The target was the RNA polymerase-binding transcription factor CarD from Bacillota.

Target sequence: MFQIGDKIFYPMHGGGIIESIEEKEMFGQKQLYYVVNIPHRNMQVMLPFDKTERLGMRPVVDPDKLDDVLSTFHNHGETELIMNDTQRQRANMSKMKTGDIYEEIAVIRDLLRIKNKRKLGMADKNMLDNVRQILISEVVLVKDIPHEQATNFLDEMFTVK

Starting minibinder sequence: SLAARLLAELPEKTDALTDRLMRSYGMAPRTPGTRVRARYRVIKVDPDDDDEWDLEELINVEDSNGQKNTLFMVVILTPKTARVLAANL

Co-folded model of the target and the binder:
Amino acid sequence: MFQIGDKIFYPMHGGGIIESIEEKEMFGQKQLYYVVNIPHRNMQVMLPFDKTERLGMRPVVDPDKLDDVLSTFHNHGETELIMNDTQRQRANMSKMKTGDIYEEIAVIRDLLRIKNKRKLGMADKNMLDNVRQILISEVVLVKDIPHEQATNFLDEMFTVK
Amino acid sequence: SLAARLLAELPEKTDALTDRLMRSYGMAPRTPGTRVRARYRVIKVDPDDDDEWDLEELINVEDSNGQKNTLFMVVILTPKTARVLAANL
């Protein structure tokens, strides 16, 4: 159970802060919702209490875990060698749905490796852009720094060999 | 299932539903000078359970002053809520 003021991560959408808990009547049923602000998207997200675990809602990672994850970015991890674009796109979507920050880093790393070898198709380019923004949003909350500072930090790391 | 039928019908019947939902959510009412765009998606949550569906609602409102508010909401589509939603389409 989360409380107002908690810094949380919502898979596929990014990091936010629980601003309120509200009861709403939806299609004939009263339900409790977390109201989460995702500032970089200028977006309010309403998530039902009964689905937070299934939707993968979690606290943001602690700073030590973030440092560990980022330290692994340039590792020469495995690339799934026999995947066409459709298979890779499905695999990347599945990884993003987990909300696991190691999986998010793996998606970015794999797409950047492909980009170094050839032009990314539109779906892969959109995925890369989206995963970058999602990761940036969590870094902002973990490090308590402005969005622009988190963006610059990560972009420098992603472009360094 | 009823949720799968809603997936096919929602894109065609969204304006009246959007107005009702905006009122229910306490969002600014649609007035002259307000632009509203809404997208609704019905999502199968568990590929192995045909009764596990969600409705994702994305409602963008831009008022006459250019201020933007975006609501993203997940609604659990139980058989009961899916029937109520379908009756209002």
């Amino acid at each position: 159970m989360f409380q107002i003021g908690d810094k949380i991560f919502y898979p596929m959408h990014g990091g936010g802060i629980i601003e309120s808990i509200e009861e709403k009547e939806m299609f004939g049923q009263k339900q409790l919702y977390y109201v989460v602000n995702i500032p970089h998207r200028n977006m309010q997200v309403m998530l039902p209490f009964d689905k937070t675990e299934r939707l993968g809602m979690r606290p943001v990672v602690d700073p030590d875990k973030l440092d560990d994850v980022l330290s692994t970015f340039h590792n020469h991890g495995e690339t799934e060698l026999i995947m066409n674009d459709t298979q890779r796109q499905r695999a990347n979507m599945s990884k993003m749905k987990t909300g696991d920050i190691y999986e998010e880093i793996a998606v970015i790393r794999d797409l950047l490796r492909i980009k170094n070898k050839r032009k990314l198709g539109m779906a892969d380019k959109n995925m890369l852009d989206n995963v970058r923004q999602i990761l940036i949003s969590e870094v902002v909350l973990v490090k308590d720094i402005p969005h622009e500072q988190a963006t610059n930090f990560l972009d420098e790391m992603f472009t360094v060999k | 299932s009823l949720a799968a039928r809603l997936l096919a019908e929602l894109p065609e019947k969204t304006d009246a539903l959007t107005d009702r939902l905006m009122r229910s959510y306490g969002m600014a009412p649609r007035t002259p000078g307000t632009r509203v765009r809404a997208r609704y998606r019905v999502i199968k949550v568990d590929p192995d359970d045909d009764d596990e569906w969600d409705l994702e609602e994305l409602i963008n409102v831009e008022d006459s002053n250019g201020q933007k508010n975006t609501l993203f909401m997940v609604v659990i589509l139980t058989p009961k809520t899916a029937r109520v939603l379908a009756a209002n389409l």

All structures and binding effects here are model predictions, and experiments might show otherwise.

Round 1 made the change Glu52Asp in a binder loop, where the glutamate formed a salt bridge with target Arg54. The variant's predicted affinity for the target fell sharply, and the starting design remained the incumbent, the best design so far. The model could not place the variant reliably. Aspartate keeps the charge but is one carbon shorter, so the salt bridge may have depended on reach.

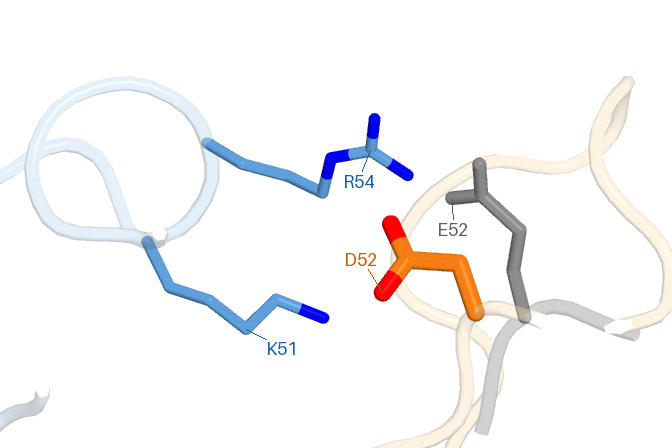
Glu52Asp overlaid on the earlier pose, with the old side chain in gray, the new one in orange and target Lys51 and Arg54 in blue. Here and below, any dashes link polar atoms that lie close in one sampled model; some don't hold up in repeat predictions, and the text doesn't count them.

Round 2 tried Val45Trp at a loop position that also rested against target Arg54. With this variant, binding was expected to drop far below the incumbent's. No dependable arrangement of the complex emerged. The large indole ring may have been a poor fit for a space that suited compact, nonpolar valine.

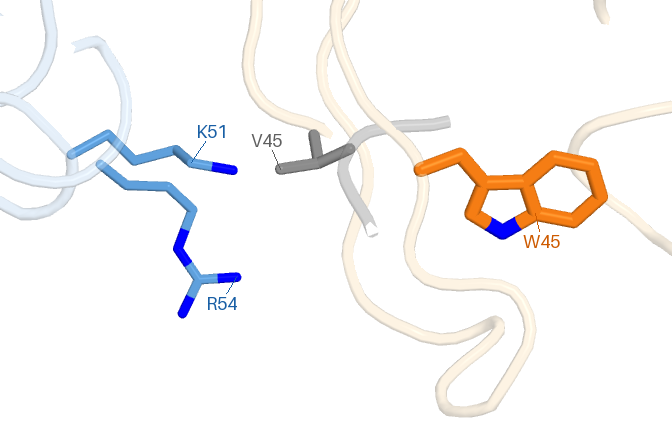
Val45Trp overlaid on the earlier pose, beside target Lys51 and Arg54.

Round 3 replaced the same valine, next to target Arg54, through Val45Asp. With aspartate in place, the modelled binder appeared to underperform the incumbent by a wide margin. Its position was uncertain, although an acid might have seemed a natural partner for arginine. Together, the two replacements suggested a need for both modest size and nonpolar character.

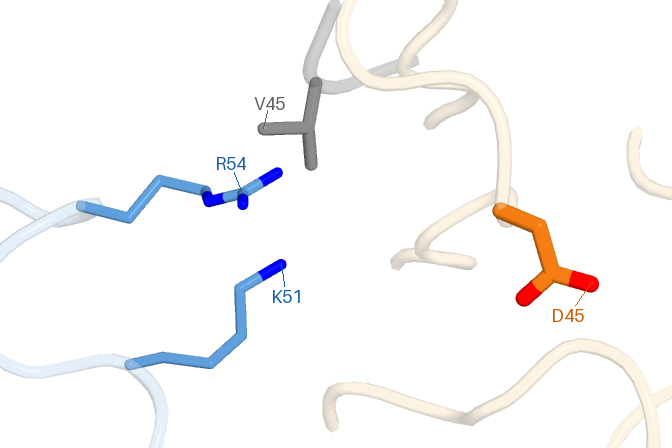
Val45Asp superimposed on the earlier pose, with target Lys51 and Arg54.

Round 4 introduced Val84Gly in the binder's second helix, where valine lay against target Phe27. The change appeared to impair predicted binding severely, and left no well-defined complex. Glycine offers an aromatic ring no side chain and tends to destabilize helices, and either effect could have contributed.

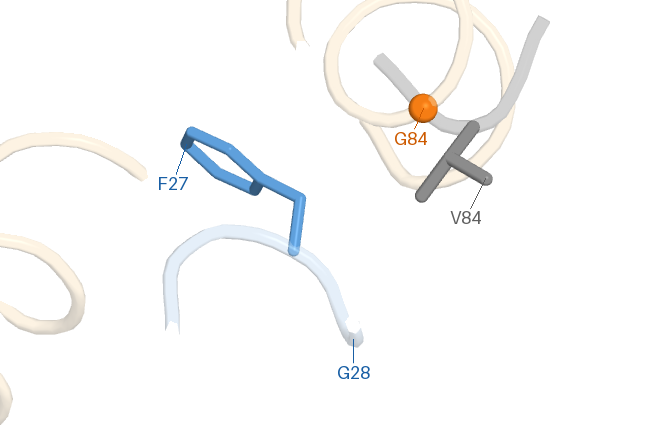
Val84Gly near target Phe27 and Gly28.

Round 5 tested Thr70Ile in the binder's third strand. The threonine contacted target Met43, and its backbone hydrogen-bonded to that of target Gln44. According to the structural model, the change greatly decreased binding. The variant could not be positioned with confidence. Isoleucine keeps threonine's branching, so the added bulk or the missing hydroxyl may have been responsible.

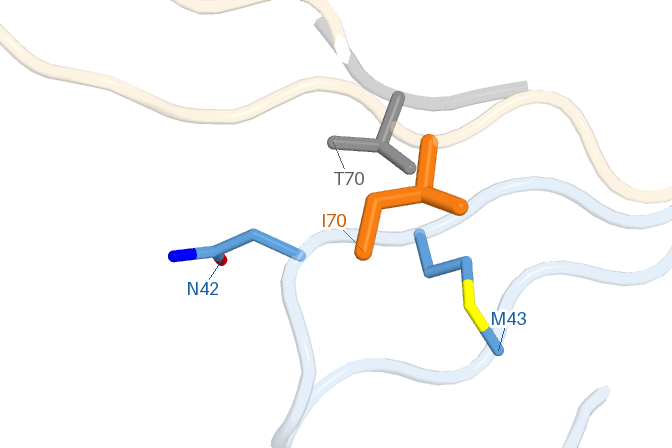
Thr70Ile beside target Asn42 and Met43.

Round 6 put Ser24Tyr into the binder's first helix, where serine only grazed target Lys24, Glu25 and Met26. The variant's computed affinity decreased, and its placement was unreliable. The serine's faint contacts explained little, though there may have been too little room for a ring.

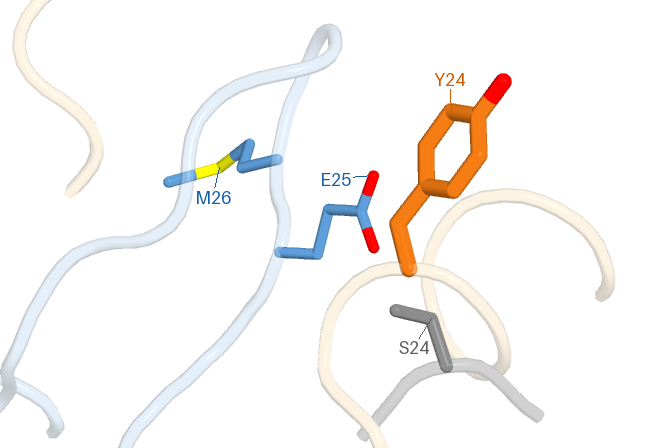
Ser24Tyr alongside target Glu25 and Met26.

Round 7 returned with Thr70Ser to the strand position that met target Met43 and Gln44. Binding was expected to decrease steeply relative to the incumbent, and again no trustworthy complex was obtained. Serine retains the hydroxyl but lacks the methyl branch. Since isoleucine had also fared poorly, the site seemed to favor threonine's combination of small size, polarity and strand-friendly branching.

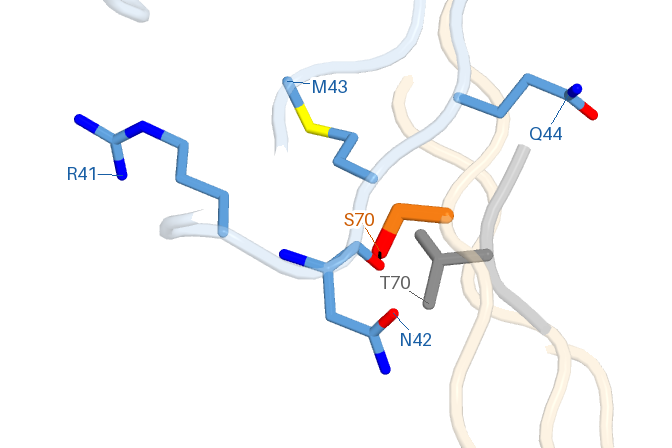
Thr70Ser with target Arg41, Asn42, Met43 and Gln44.

Round 8 made Thr78Asn in a binder loop that brushed target Gln29. Carrying this change, the binder was predicted to fall far short of the incumbent. It had no clear position on the target. So slight an original contact did not account for the loss, which may instead have involved the loop's shape.

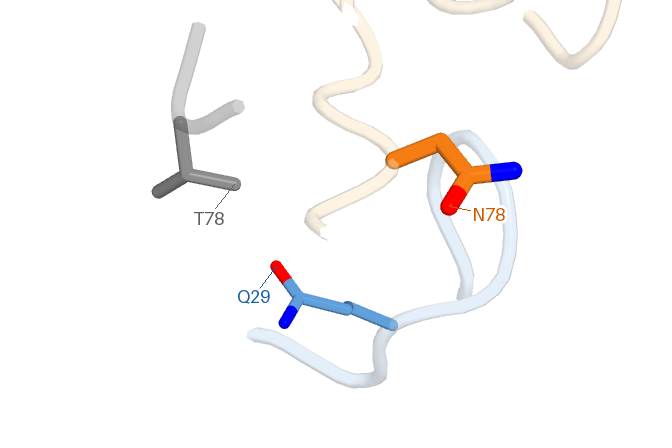
Thr78Asn overlaid on the earlier pose, near target Gln29.

Round 9 tried Lys80Leu in the second helix, where the lysine made only glancing contact with target Gly28. In the model, the change appeared to weaken binding greatly, so the starting design was still the incumbent. The variant's placement was uncertain, and the contacts offered no explanation.

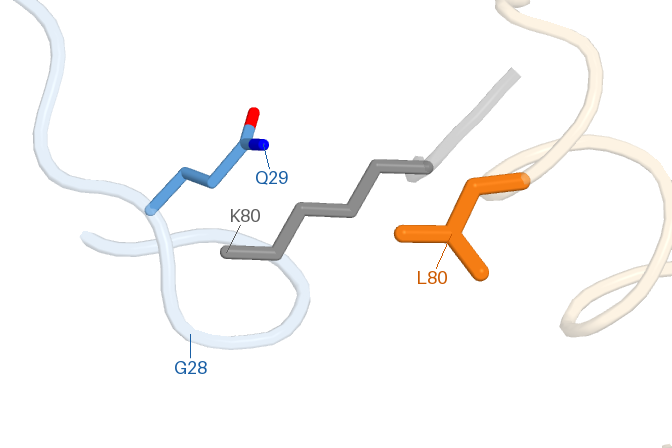
Lys80Leu next to target Gly28 and Gln29.

Round 10 introduced Ile76Pro at the end of the third strand, where isoleucine sat against target Pro48 and Lys51. According to the structural model, binding increased greatly, and the variant became the incumbent. Proline kept both contacts and added target Gln31. In the binder's first helix, Leu21 now touched target Met26, Tyr25 touched target Met46, and Ser24 gained a backbone hydrogen bond with target Lys24. Binder Asp54 lost its salt bridge to target Lys51, and binder Val84 lost contact with target Phe27. Proline often disrupts the middle of a strand, but at this end its rigid ring may have steadied the turn into the loop and helped seat the whole binder.

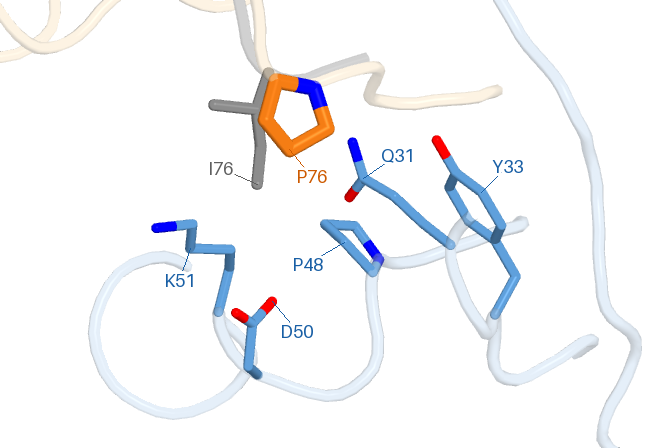
Ile76Pro among target Gln31, Tyr33, Pro48, Asp50 and Lys51.

Round 11 added Ala3Ile to that design, at a first-helix position touching target Phe27. The variant's predicted affinity was essentially maintained, and the change was not kept. Isoleucine touched the same ring, suggesting that extra nonpolar bulk offered little beyond what alanine supplied.

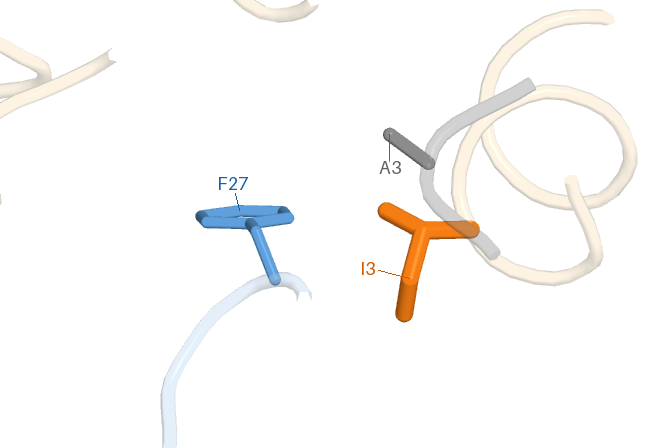
Ala3Ile beside target Phe27.

Round 12 tested Gln67Ile in the third strand, where glutamine skimmed target Asn42. Binding was expected to stay about level with the incumbent, which was retained. Isoleucine made no persistent contact with the target, so this position probably contributed little to the interface.

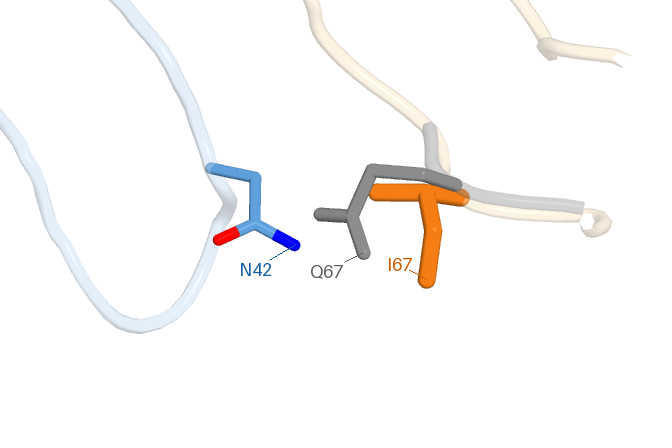
Gln67Ile near target Asn42.

Round 13 made Glu57Ile in the binder's second strand, where glutamate lay just within reach of target Met26. With isoleucine in place, the modelled binder appeared to outbind the incumbent, and the change was carried forward with Ile76Pro. The new side chain still only grazed that methionine. Elsewhere, binder Leu17 gained contact with target Met26 and binder Tyr25 settled against target Lys24, while that lysine lost its hydrogen bond with binder Ser24 and its contact with binder Met73. The benefit may have been indirect: isoleucine suits a strand, and it removed a charge from the vicinity of a nonpolar patch.

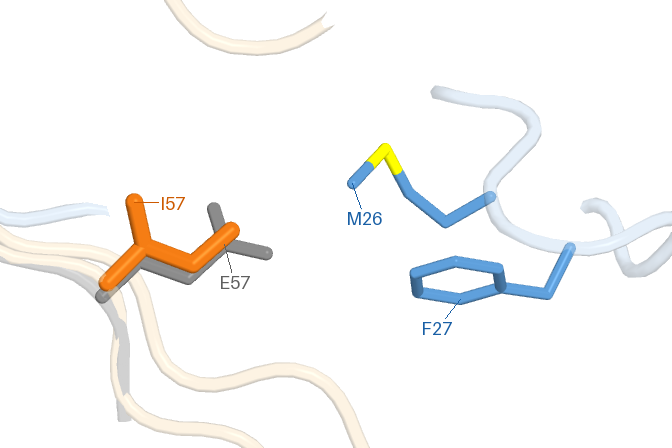
Glu57Ile with target Met26 and Phe27.

Round 14 tried Tyr25Arg in the first helix. By then the tyrosine hydrogen-bonded to target Glu22 and Lys24 and lay against target Lys24 and Met46. The change appeared to improve predicted binding greatly, and it joined the incumbent. Arginine took different target partners, forming a salt bridge with Glu19, hydrogen-bonding to Asn37 and resting on Gln44. Along the same helix, binder Glu9 contacted target Phe27 and hydrogen-bonded to its backbone, and binder Lys13 bonded to the backbone of target Glu25. Binder Leu17 lost contact with target Met26. The long, positive side chain probably anchored the helix at an acidic and polar patch, in a position that favored these other bonds.

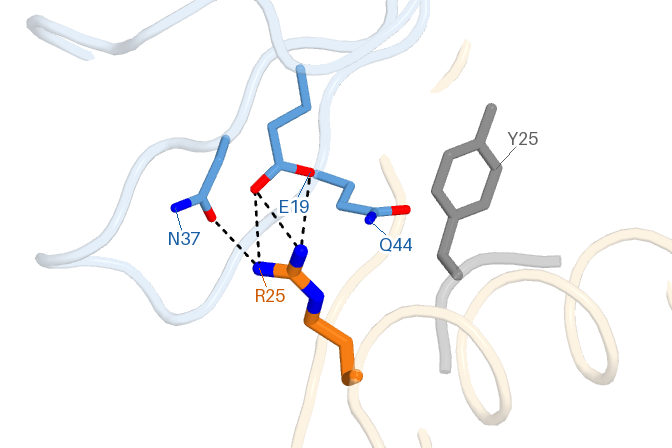
Tyr25Arg with target Glu19, Asn37 and Gln44, the old binder overlaid on the new pose.

Round 15 applied Arg25Asn to the arginine that engaged target Glu19, Asn37 and Gln44. The structural model indicated decreased binding, so arginine stayed. Asparagine touched target Met46 instead, and binder Leu17 regained target Met26. Binder Lys13 lost its contacts with target Glu25 and Met26, and binder Arg20 lost a salt bridge to target Glu22. Asparagine and tyrosine can both form hydrogen bonds, so arginine's advantage likely came from positive charge combined with reach.

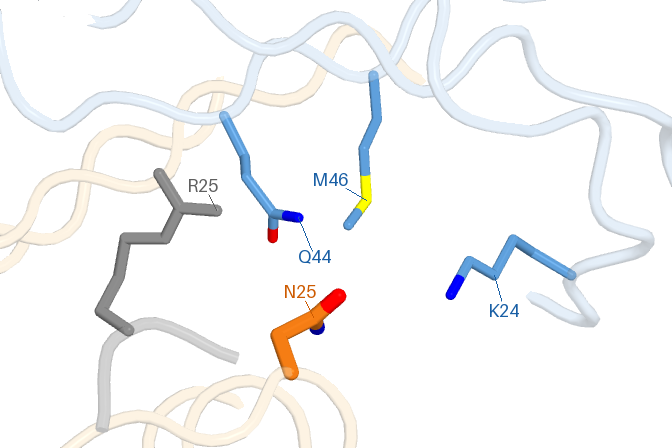
Arg25Asn with target Lys24, Gln44 and Met46, the old binder superimposed on the new pose.

Round 16 introduced Asn69Thr in the third strand, where asparagine lightly touched target Asn42. The variant's computed affinity held about steady, and the incumbent stood. Threonine hydrogen-bonded to the backbone of target Asn42, binder Arg25 bonded to that of target Met43, and binder Leu10 met target Phe27. New hydrogen bonds often just replace bonds to water, which may be why these brought no clear gain.

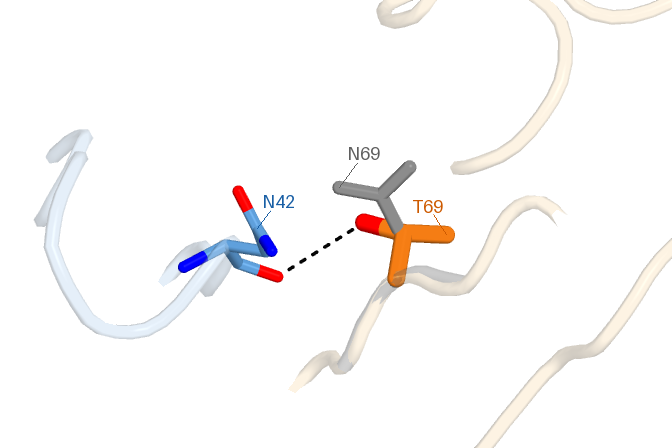
Asn69Thr beside target Asn42.

Round 17 tested Thr81Trp in the second helix, at a position lying against target Phe27. With this variant, binding was expected to remain close to the incumbent's, and threonine was kept. Tryptophan contacted the same ring, as binder Leu10 now did, but binder Leu85 no longer reached it. The larger side chain seemed to redistribute the packing without improving it.

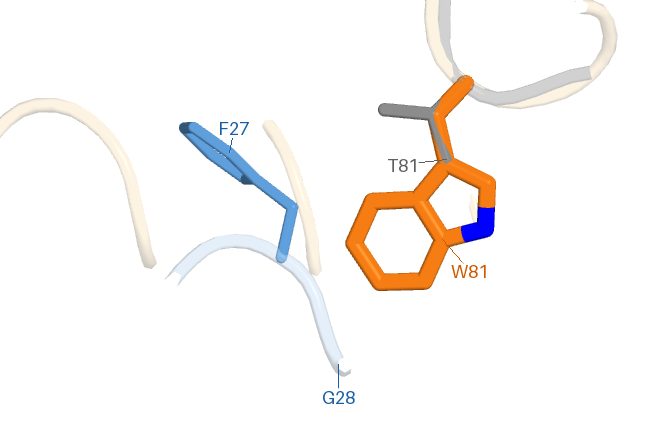
Thr81Trp next to target Phe27 and Gly28.

Round 18 made Asn69Ser, replacing the asparagine that brushed target Asn42. With serine in place, the binder was predicted to roughly match the incumbent, and the change was set aside. As with threonine, a hydrogen bond formed to the backbone of target Asn42, and binder Leu10 contacted target Phe27. All three small polar residues apparently served about equally well.

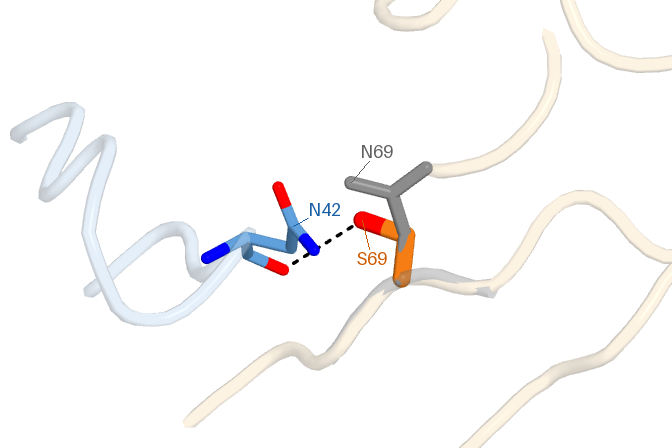
Asn69Ser near target Asn42.

The best design overall was Glu57Ile/Ile76Pro/Tyr25Arg. It had a confidently modelled interface and was predicted to bind far better than the start.

Final sequence: SLAARLLAELPEKTDALTDRLMRSRGMAPRTPGTRVRARYRVIKVDPDDDDEWDLEILINVEDSNGQKNTLFMVVPLTPKTARVLAANL

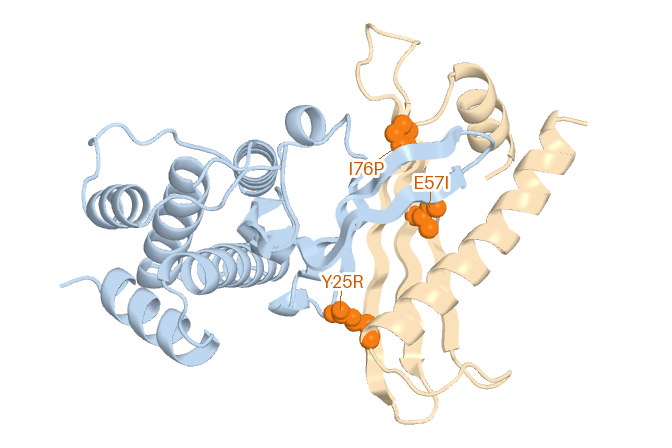
The whole final complex, with the target in pale blue, the binder in pale orange and the side chains that differ from the start as orange spheres.

Against CarD, the predictions favored a binder whose third strand paired with the target's backbone, joining binder Thr70, Phe72 and Val74 to target Asn42, Gln44 and Met46. Nonpolar side chains lined this pairing, with binder Phe72 against target Tyr10, His13 and Val45, and binder Met73 against a patch including target Met26, Tyr33 and Met46. Threonine was preferred at binder position 70, proline at 76 and isoleucine over glutamate at 57. Target Phe27 sat in a largely nonpolar cradle that included binder Leu6, Leu55, Val75, Leu77, Thr81 and Leu85.

Around this core, the predictions favored complementary charges with enough reach: binder Arg25 for target Glu19, binder Arg20 for target Glu22, and binder Glu52 for target Lys51 and Arg54, with binder Asp54 and compact Val45 also meeting that arginine. Larger side chains at binder positions 3 and 81, isoleucine at 67 and a new hydrogen bond at 69 brought no clear predicted benefit. The predictions argued against shortening the binder's acid at 52, putting bulk or negative charge at 45, placing tyrosine at 24 or glycine at 84, and giving up the positive charge at 25. They also favored keeping binder Thr78 and Lys80, however marginal their contacts looked.